User: The target is a bacterial DUF1972 domain-containing protein.

Target sequence: MKQSVYIIGSKGIPAKYGGFETFVEKLTEYQKDSNIQYYVACMRENSAKSGITDDQFEHNGAICFNIDVPNIGPARAIAYDIAAVNKAIELAKKNKDEAPIFYVLACRIGPFISGLKKKFVQSEAVCW

Starting minibinder: GKKVRPIKIEVFFADGSEKEYFFYLEDDDGDFVFSDDDIKKMIKILQEIIKLNKNSNTMPIIVIQPPP

A model of the two together, with the target as the first chain:
Amino acid sequence: MKQSVYIIGSKGIPAKYGGFETFVEKLTEYQKDSNIQYYVACMRENSAKSGITDDQFEHNGAICFNIDVPNIGPARAIAYDIAAVNKAIELAKKNKDEAPIFYVLACRIGPFISGLKKKFVQSEAVCW
Amino acid sequence: GKKVRPIKIEVFFADGSEKEYFFYLEDDDGDFVFSDDDIKKMIKILQEIIKLNKNSNTMPIIVIQPPP
């Protein structure tokens, strides 16, 4: 079975610009035939720039999932990252992933990372 | 011009253990530039984490942080 890796914190792929975005583009491209199944969080409006309207789509073999975030000004990026993490957890549960890896490209969700660490350290099997 | 900037990769395991990796990446006007060698190194690290995760059946969190 493939190892699931959920990528959080970029605006998504397909990508031509952005440090983290182009990193994810290249990472998934180089890993197309690997033992890894990538899941990539995407901002819906970013995906729309590529003509993509579906809630999920495939790019470079990765399963990309679009996140809707209200336009709440400067906090929007943080809200996006939190919503993306929550959706990734939901997907991992639906897929019954036994040991998913969460790959967080984050300078914006540091306080949220602490909460995420507490959840996993407590080993709450019911949470998964 | 272009500069090199440090980046830290922190890996948090469910048992509370951590691993850290330090890289220097090229910075082009505020955007990190990942060379093919950089990508290969990061893939190698990810494969190592997968092996560690397999042995402990945990859910590691990998956090890539820009420099302070």

Expert: All structures here are modeled, and every effect on binding is predicted from them rather than measured.

User: What happens with the binder mutations I to V at position 61 and I to D at position 62?

Expert: This mutant ranks far lower, so the starting sequence remains the working design. In binder strand 4, I61 originally touches target L116, while I62 lies against target I101 and Y103. The mutant has no reliable placement. Burying a charge at position 62 is a plausible cause, though neither mutation is tested alone.

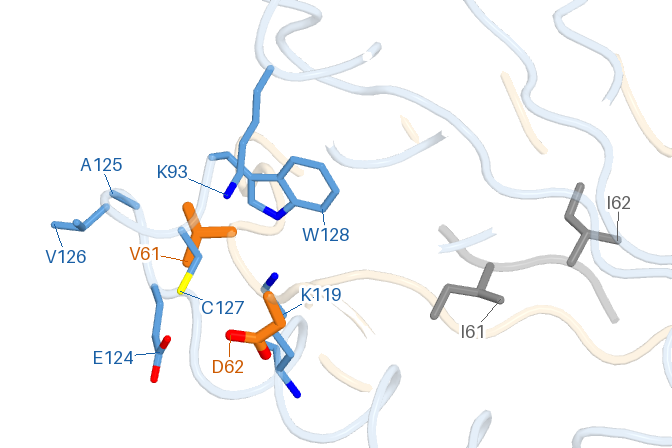
I to V at position 61 and I to D at position 62, overlaid on the earlier pose with target E124 to W128; old side chains are gray, new ones orange and target residues blue. Each close-up shows one of several predicted models, with close polar atoms joined by dashes; the text goes by what most predictions agree on, which may be fewer bonds.

User: What about I to W at position 64 with Q to T at position 65?

Expert: The ranking is about the same, and neither is kept. Binder W64 meets target C107 and C127, giving up F23, Y103, L105 and backbone hydrogen bonds to V104 and A106. Position 65 trades a glancing contact with target A106 for packing against W128. Gains may offset losses.

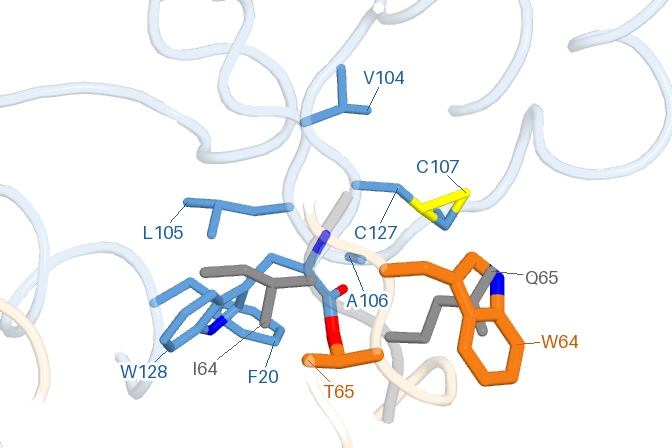
I to W at position 64 and Q to T at position 65, with target C107, C127 and W128.

User: And N to Q at position 53 with I to Y at position 62?

Expert: This is a poorer predicted binder. Binder Q53 preserves the hydrogen bond to the target A99 backbone, but Y62 leaves target I101 and Y103 for F102, L116 and S123 to A125. Binder V63 replaces P60 and residue 62 in pairing with target F102, suggesting that the bulky ring pushes the strand out of register.

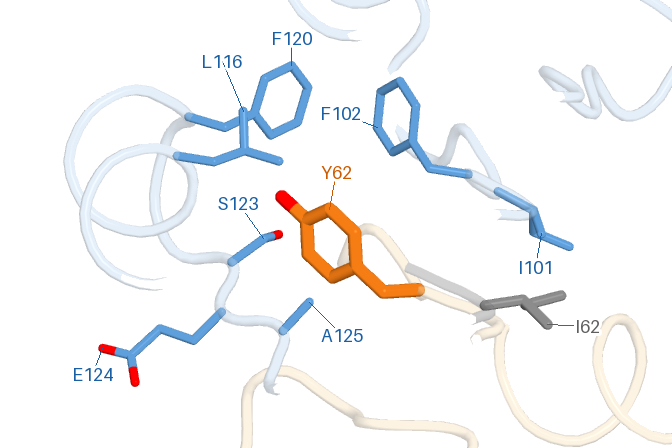
I to Y at position 62, with target I101, F102 and L116.

User: How does D to L at position 38 with I to V at position 64 fare?

Expert: It is predicted to strengthen binding greatly and becomes the working design. Position 38, in binder helix 1, has no persistent target contact before or after. The smaller V64 loses target F23 but retains Y103, L105 and its backbone bonds. Binder L46 gains target I101, and binder P66 gains target F20. Valine may fit more easily, and leucine favors helices more than aspartate does, but their contributions cannot be separated.

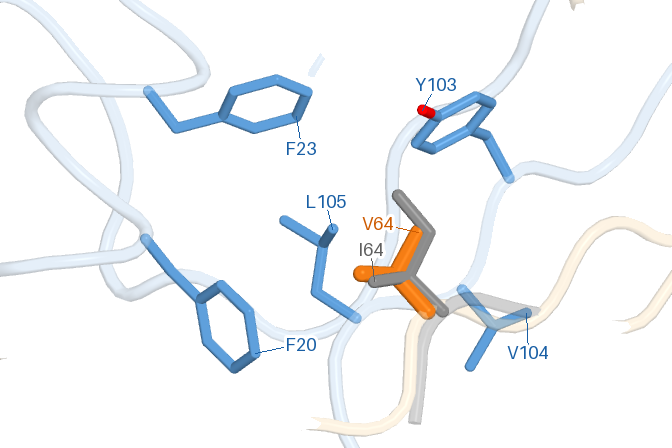
I to V at position 64, with target F23, Y103 and L105.

User: What about I to V at position 39 and I to L at position 61?

Expert: The mutant is inferior by the score. Binder V39 keeps target F23, K26 and Y30, while L61 adds target V104 to the current F102 contact. Elsewhere, binder N53 loses its hydrogen bond to target Q3, but binder F32 and F34 gain contacts. These mixed changes do not clearly explain the decline.

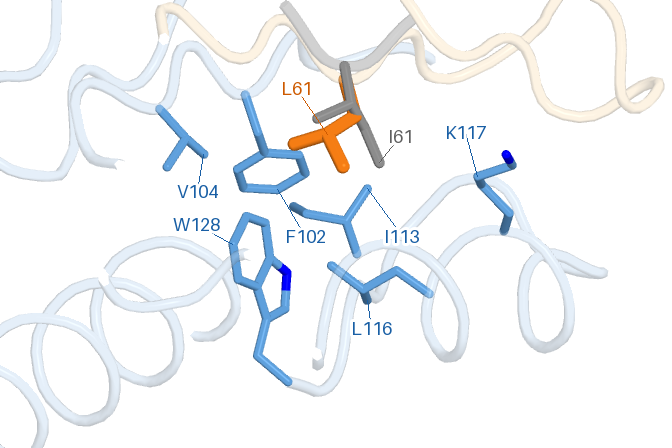
I to L at position 61, with target F102 and V104.

User: And L to W at position 46 with M to V at position 59?

Expert: Together they are predicted to weaken binding sharply. Binder L46 nestles among target I36, Y38, I101 and Y103, whereas loop residue M59 only grazes the target. No dependable pose emerges for the mutant; tryptophan may be too large for the leucine's hydrophobic pocket.

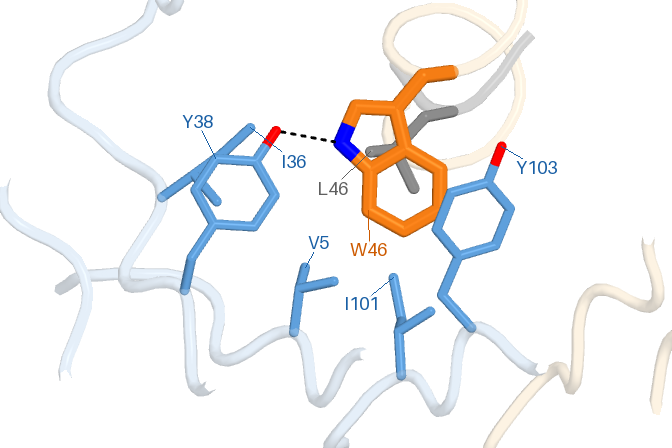
L to W at position 46, with target I36, Y38, I101 and Y103.

User: What follows from I to Q at position 39 and I to A at position 62?

Expert: The result is a much poorer predicted binder, with an uncertain pose. Binder I39 normally covers target F23, K26 and Y30, and binder I62 covers target I101 and Y103. Making one polar and shortening the other probably weakens hydrophobic packing from both helix and strand.

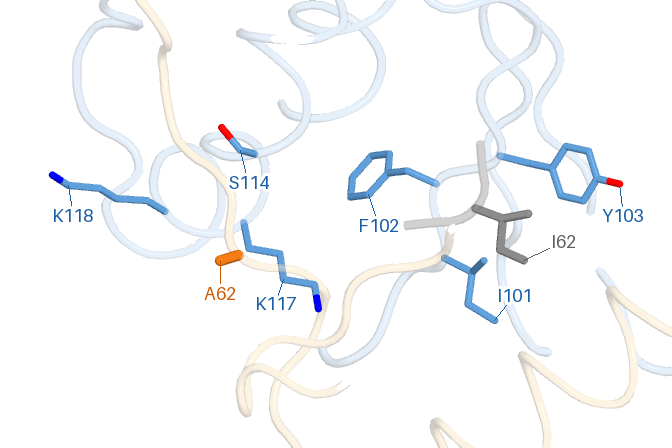
I to A at position 62, overlaid on the earlier pose, with target I101 and Y103.

User: How about N to D at position 53 with I to M at position 62?

Expert: It ranks far lower. Binder N53 hydrogen-bonds to target Q3 and the A99 backbone; D53 merely brushes A99, and the binder shifts. Binder M62 retains the isoleucine's contacts. Losing the amide's hydrogen-bond donor may matter, as may methionine's flexibility.

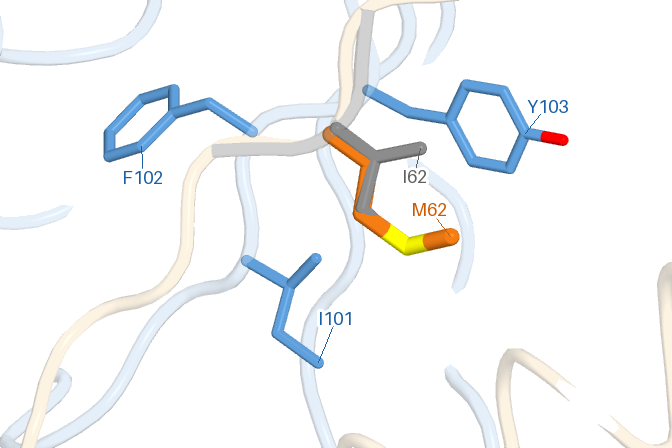
I to M at position 62, with target I101, F102 and Y103.

User: And D to F at position 36 with N to I at position 53?

Expert: Predicted binding is greatly diminished. In the working design, binder D36 hydrogen-bonds to target Y30, and binder N53 to target Q3 and A99. Hydrophobic side chains cannot make those bonds, but without a trustworthy mutant pose the cause stays uncertain.

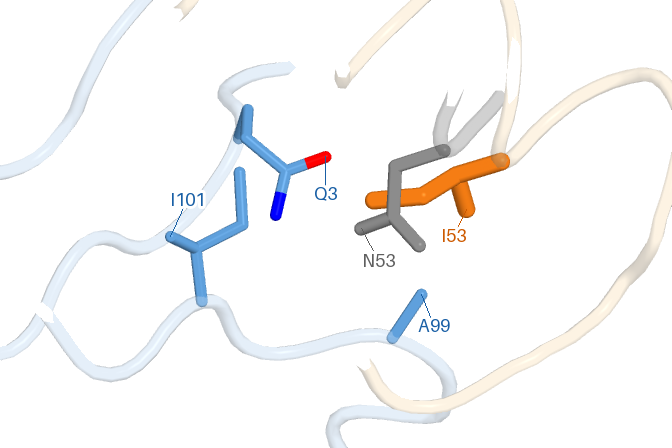
N to I at position 53, with target Q3, A99 and I101.

User: What about M to P at position 59 and I to L at position 61?

Expert: By the score, this mutant is far inferior. Binder P59 settles against target A99 and P100, which methionine only skims, and L61 keeps target F102. However, binder P60 loses its backbone bond to target F102, and binder L46 loses target I101. Consecutive prolines may distort the strand's entrance, though L61 also appears in an earlier lower-ranking mutant.

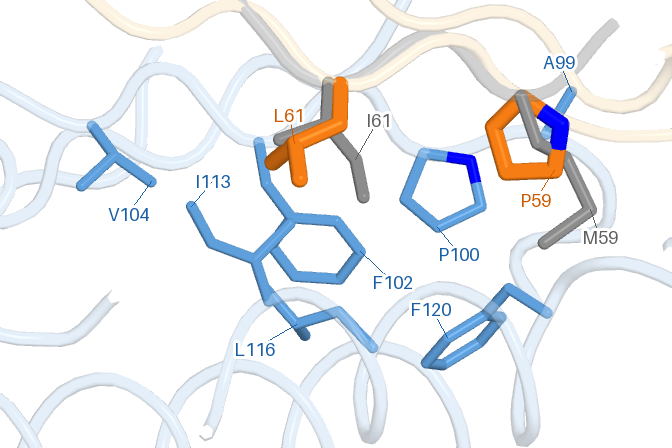
M to P at position 59 and I to L at position 61, with target A99, P100 and F102.

User: How do F to L at position 34 and D to N at position 36 fare?

Expert: They are predicted to weaken binding substantially. Binder loop residue F34 rests on target G19, F20 and F23, while D36 bonds to target Y30. The mutant cannot be placed reliably. Asparagine can still form hydrogen bonds, so the missing aromatic ring seems the likelier cause.

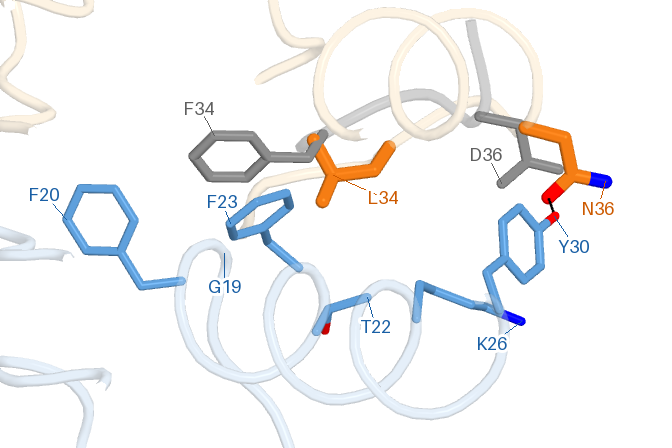
F to L at position 34 and D to N at position 36, with target F20, F23 and Y30.

User: What about I to Y at position 43 with P to I at position 60?

Expert: This is a better predicted binder, and both mutations join the working design. Binder Y43 keeps the contacts with target L27, Y30 and Q31. Binder I60 retains target I101 and the F102 backbone bond, adding another to target P100, plausibly because isoleucine has the backbone NH that proline lacks. Either mutation could drive the gain, which comes despite binder D36 and N53 losing their hydrogen bonds to the target.

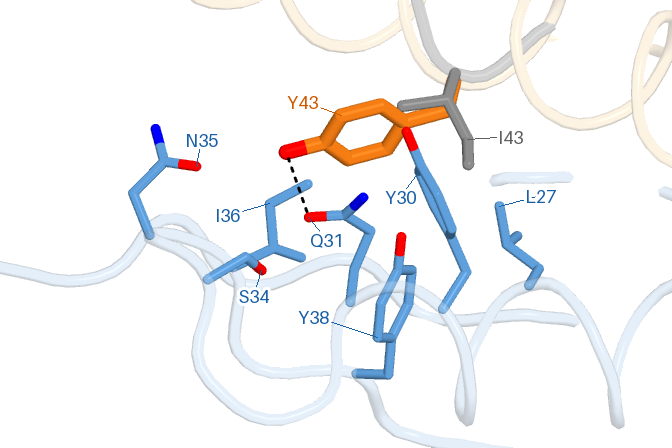
I to Y at position 43, with target L27, Y30 and Q31.

User: And F to Y at position 34 with V to F at position 63?

Expert: The mutant ranks much lower. Binder Y34 keeps target G19 and F23 but loses F20. Position 63 leaves target I113 for F20, F23, Y103 and L105, and the binder moves, shedding contacts at L46, M59 and P66. The new ring at 63 may compete for a surface other binder residues already use.

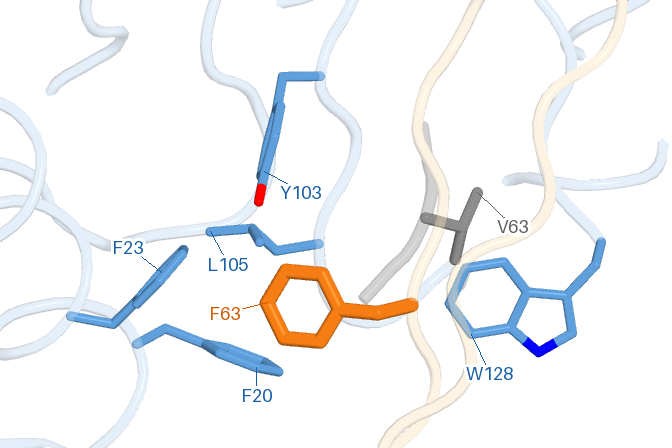
V to F at position 63, with the old binder overlaid on the new pose near target F20, F23, Y103 and L105.

User: What about S to P at position 35 and I to V at position 60?

Expert: Predicted binding is essentially unchanged, so the working design stays. Binder position 35 makes no lasting target contact either way, although nearby F32 gains target G19 and F20. Binder V60 preserves the backbone bonds and the contact with target I101, suggesting that either beta-branched residue suits this spot.

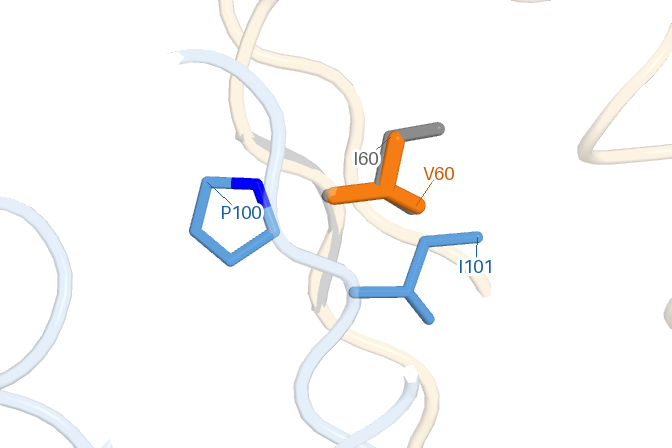
I to V at position 60, with target P100 and I101.

User: How about L to T at position 46 with I to F at position 50?

Expert: That gives a far poorer predicted binder. Binder L46 reaches target V5, I36, Y38, I101 and Y103; T46 keeps only Y103, adding a hydrogen bond to it. Binder F50 leaves target Q3, retains I36 and enters the vacated pocket, apparently without making up for the leucine.

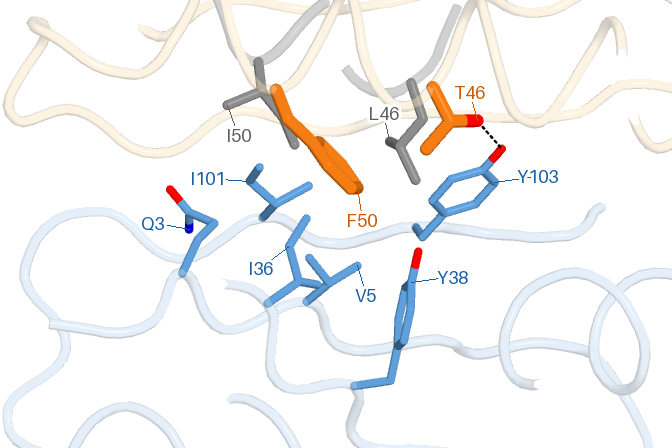
L to T at position 46 and I to F at position 50, with target V5, I36, Y38 and Y103.

User: And F to I at position 34 with I to M at position 60?

Expert: This pair is predicted to diminish binding greatly. Binder I34 keeps target F23 but exchanges G19 and F20 for T22 and a backbone hydrogen bond to K26. Binder M60 pairs with target F102 and V104 instead of P100 and F102. The strand appears to slip as the binder shifts, and either mutation could be responsible.

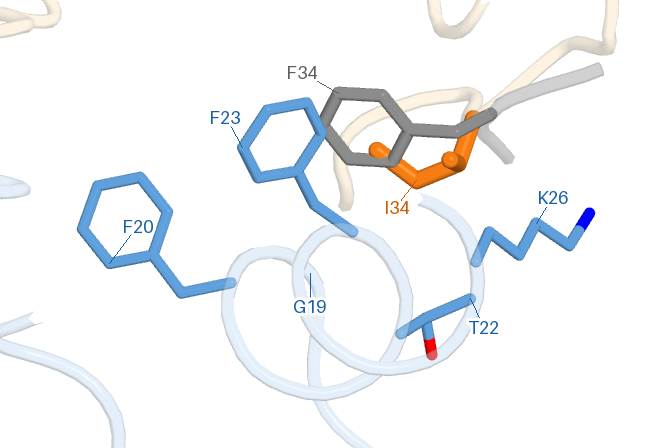
F to I at position 34, with target G19, F20, T22, F23 and K26.

User: Which design ranks highest overall?

Expert: The one combining D to L at position 38, I to Y at position 43, P to I at position 60 and I to V at position 64. It ranks far higher than the start and has a confidently predicted interface.

Final sequence: GKKVRPIKIEVFFADGSEKEYFFYLEDDDGDFVFSDDLIKKMYKILQEIIKLNKNSNTMIIIVVQPPP

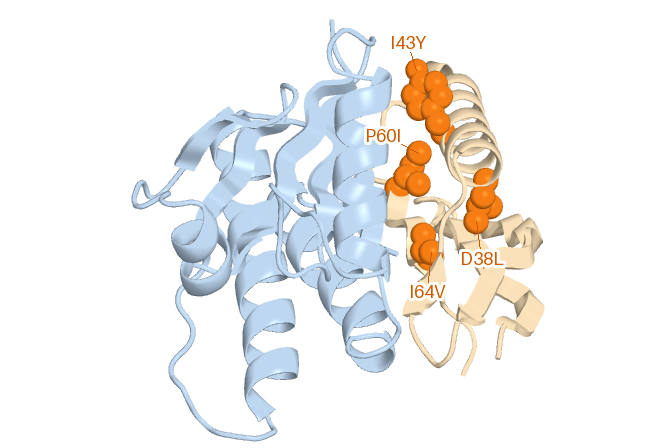
The final complex, with the target pale blue, the binder pale orange and mutated side chains as orange spheres.

User: What does this target want from a binder?

Expert: The predictions favor a paired strand beside a hydrophobic helix face. Binder positions 60, 62 and 64 form backbone bonds along target P100, F102, V104 and A106. Beta-branched side chains suit them: isoleucine or valine at 60, isoleucine at 62 and valine at 64.

On the binder helix, the favored arrangement puts leucine at 46 in the pocket around target Y38 and Y103, with isoleucine at 50 beside it. Binder I39 and Y43 cover the target helix from F23 to Q31, and phenylalanine at loop position 34 meets target F20 and F23.

The predictions disfavor replacing binder F34, L46 or I62, and introducing proline at 59, leucine at 61 or phenylalanine at 63. Because every mutation comes with a partner, these preferences for single positions remain inferences.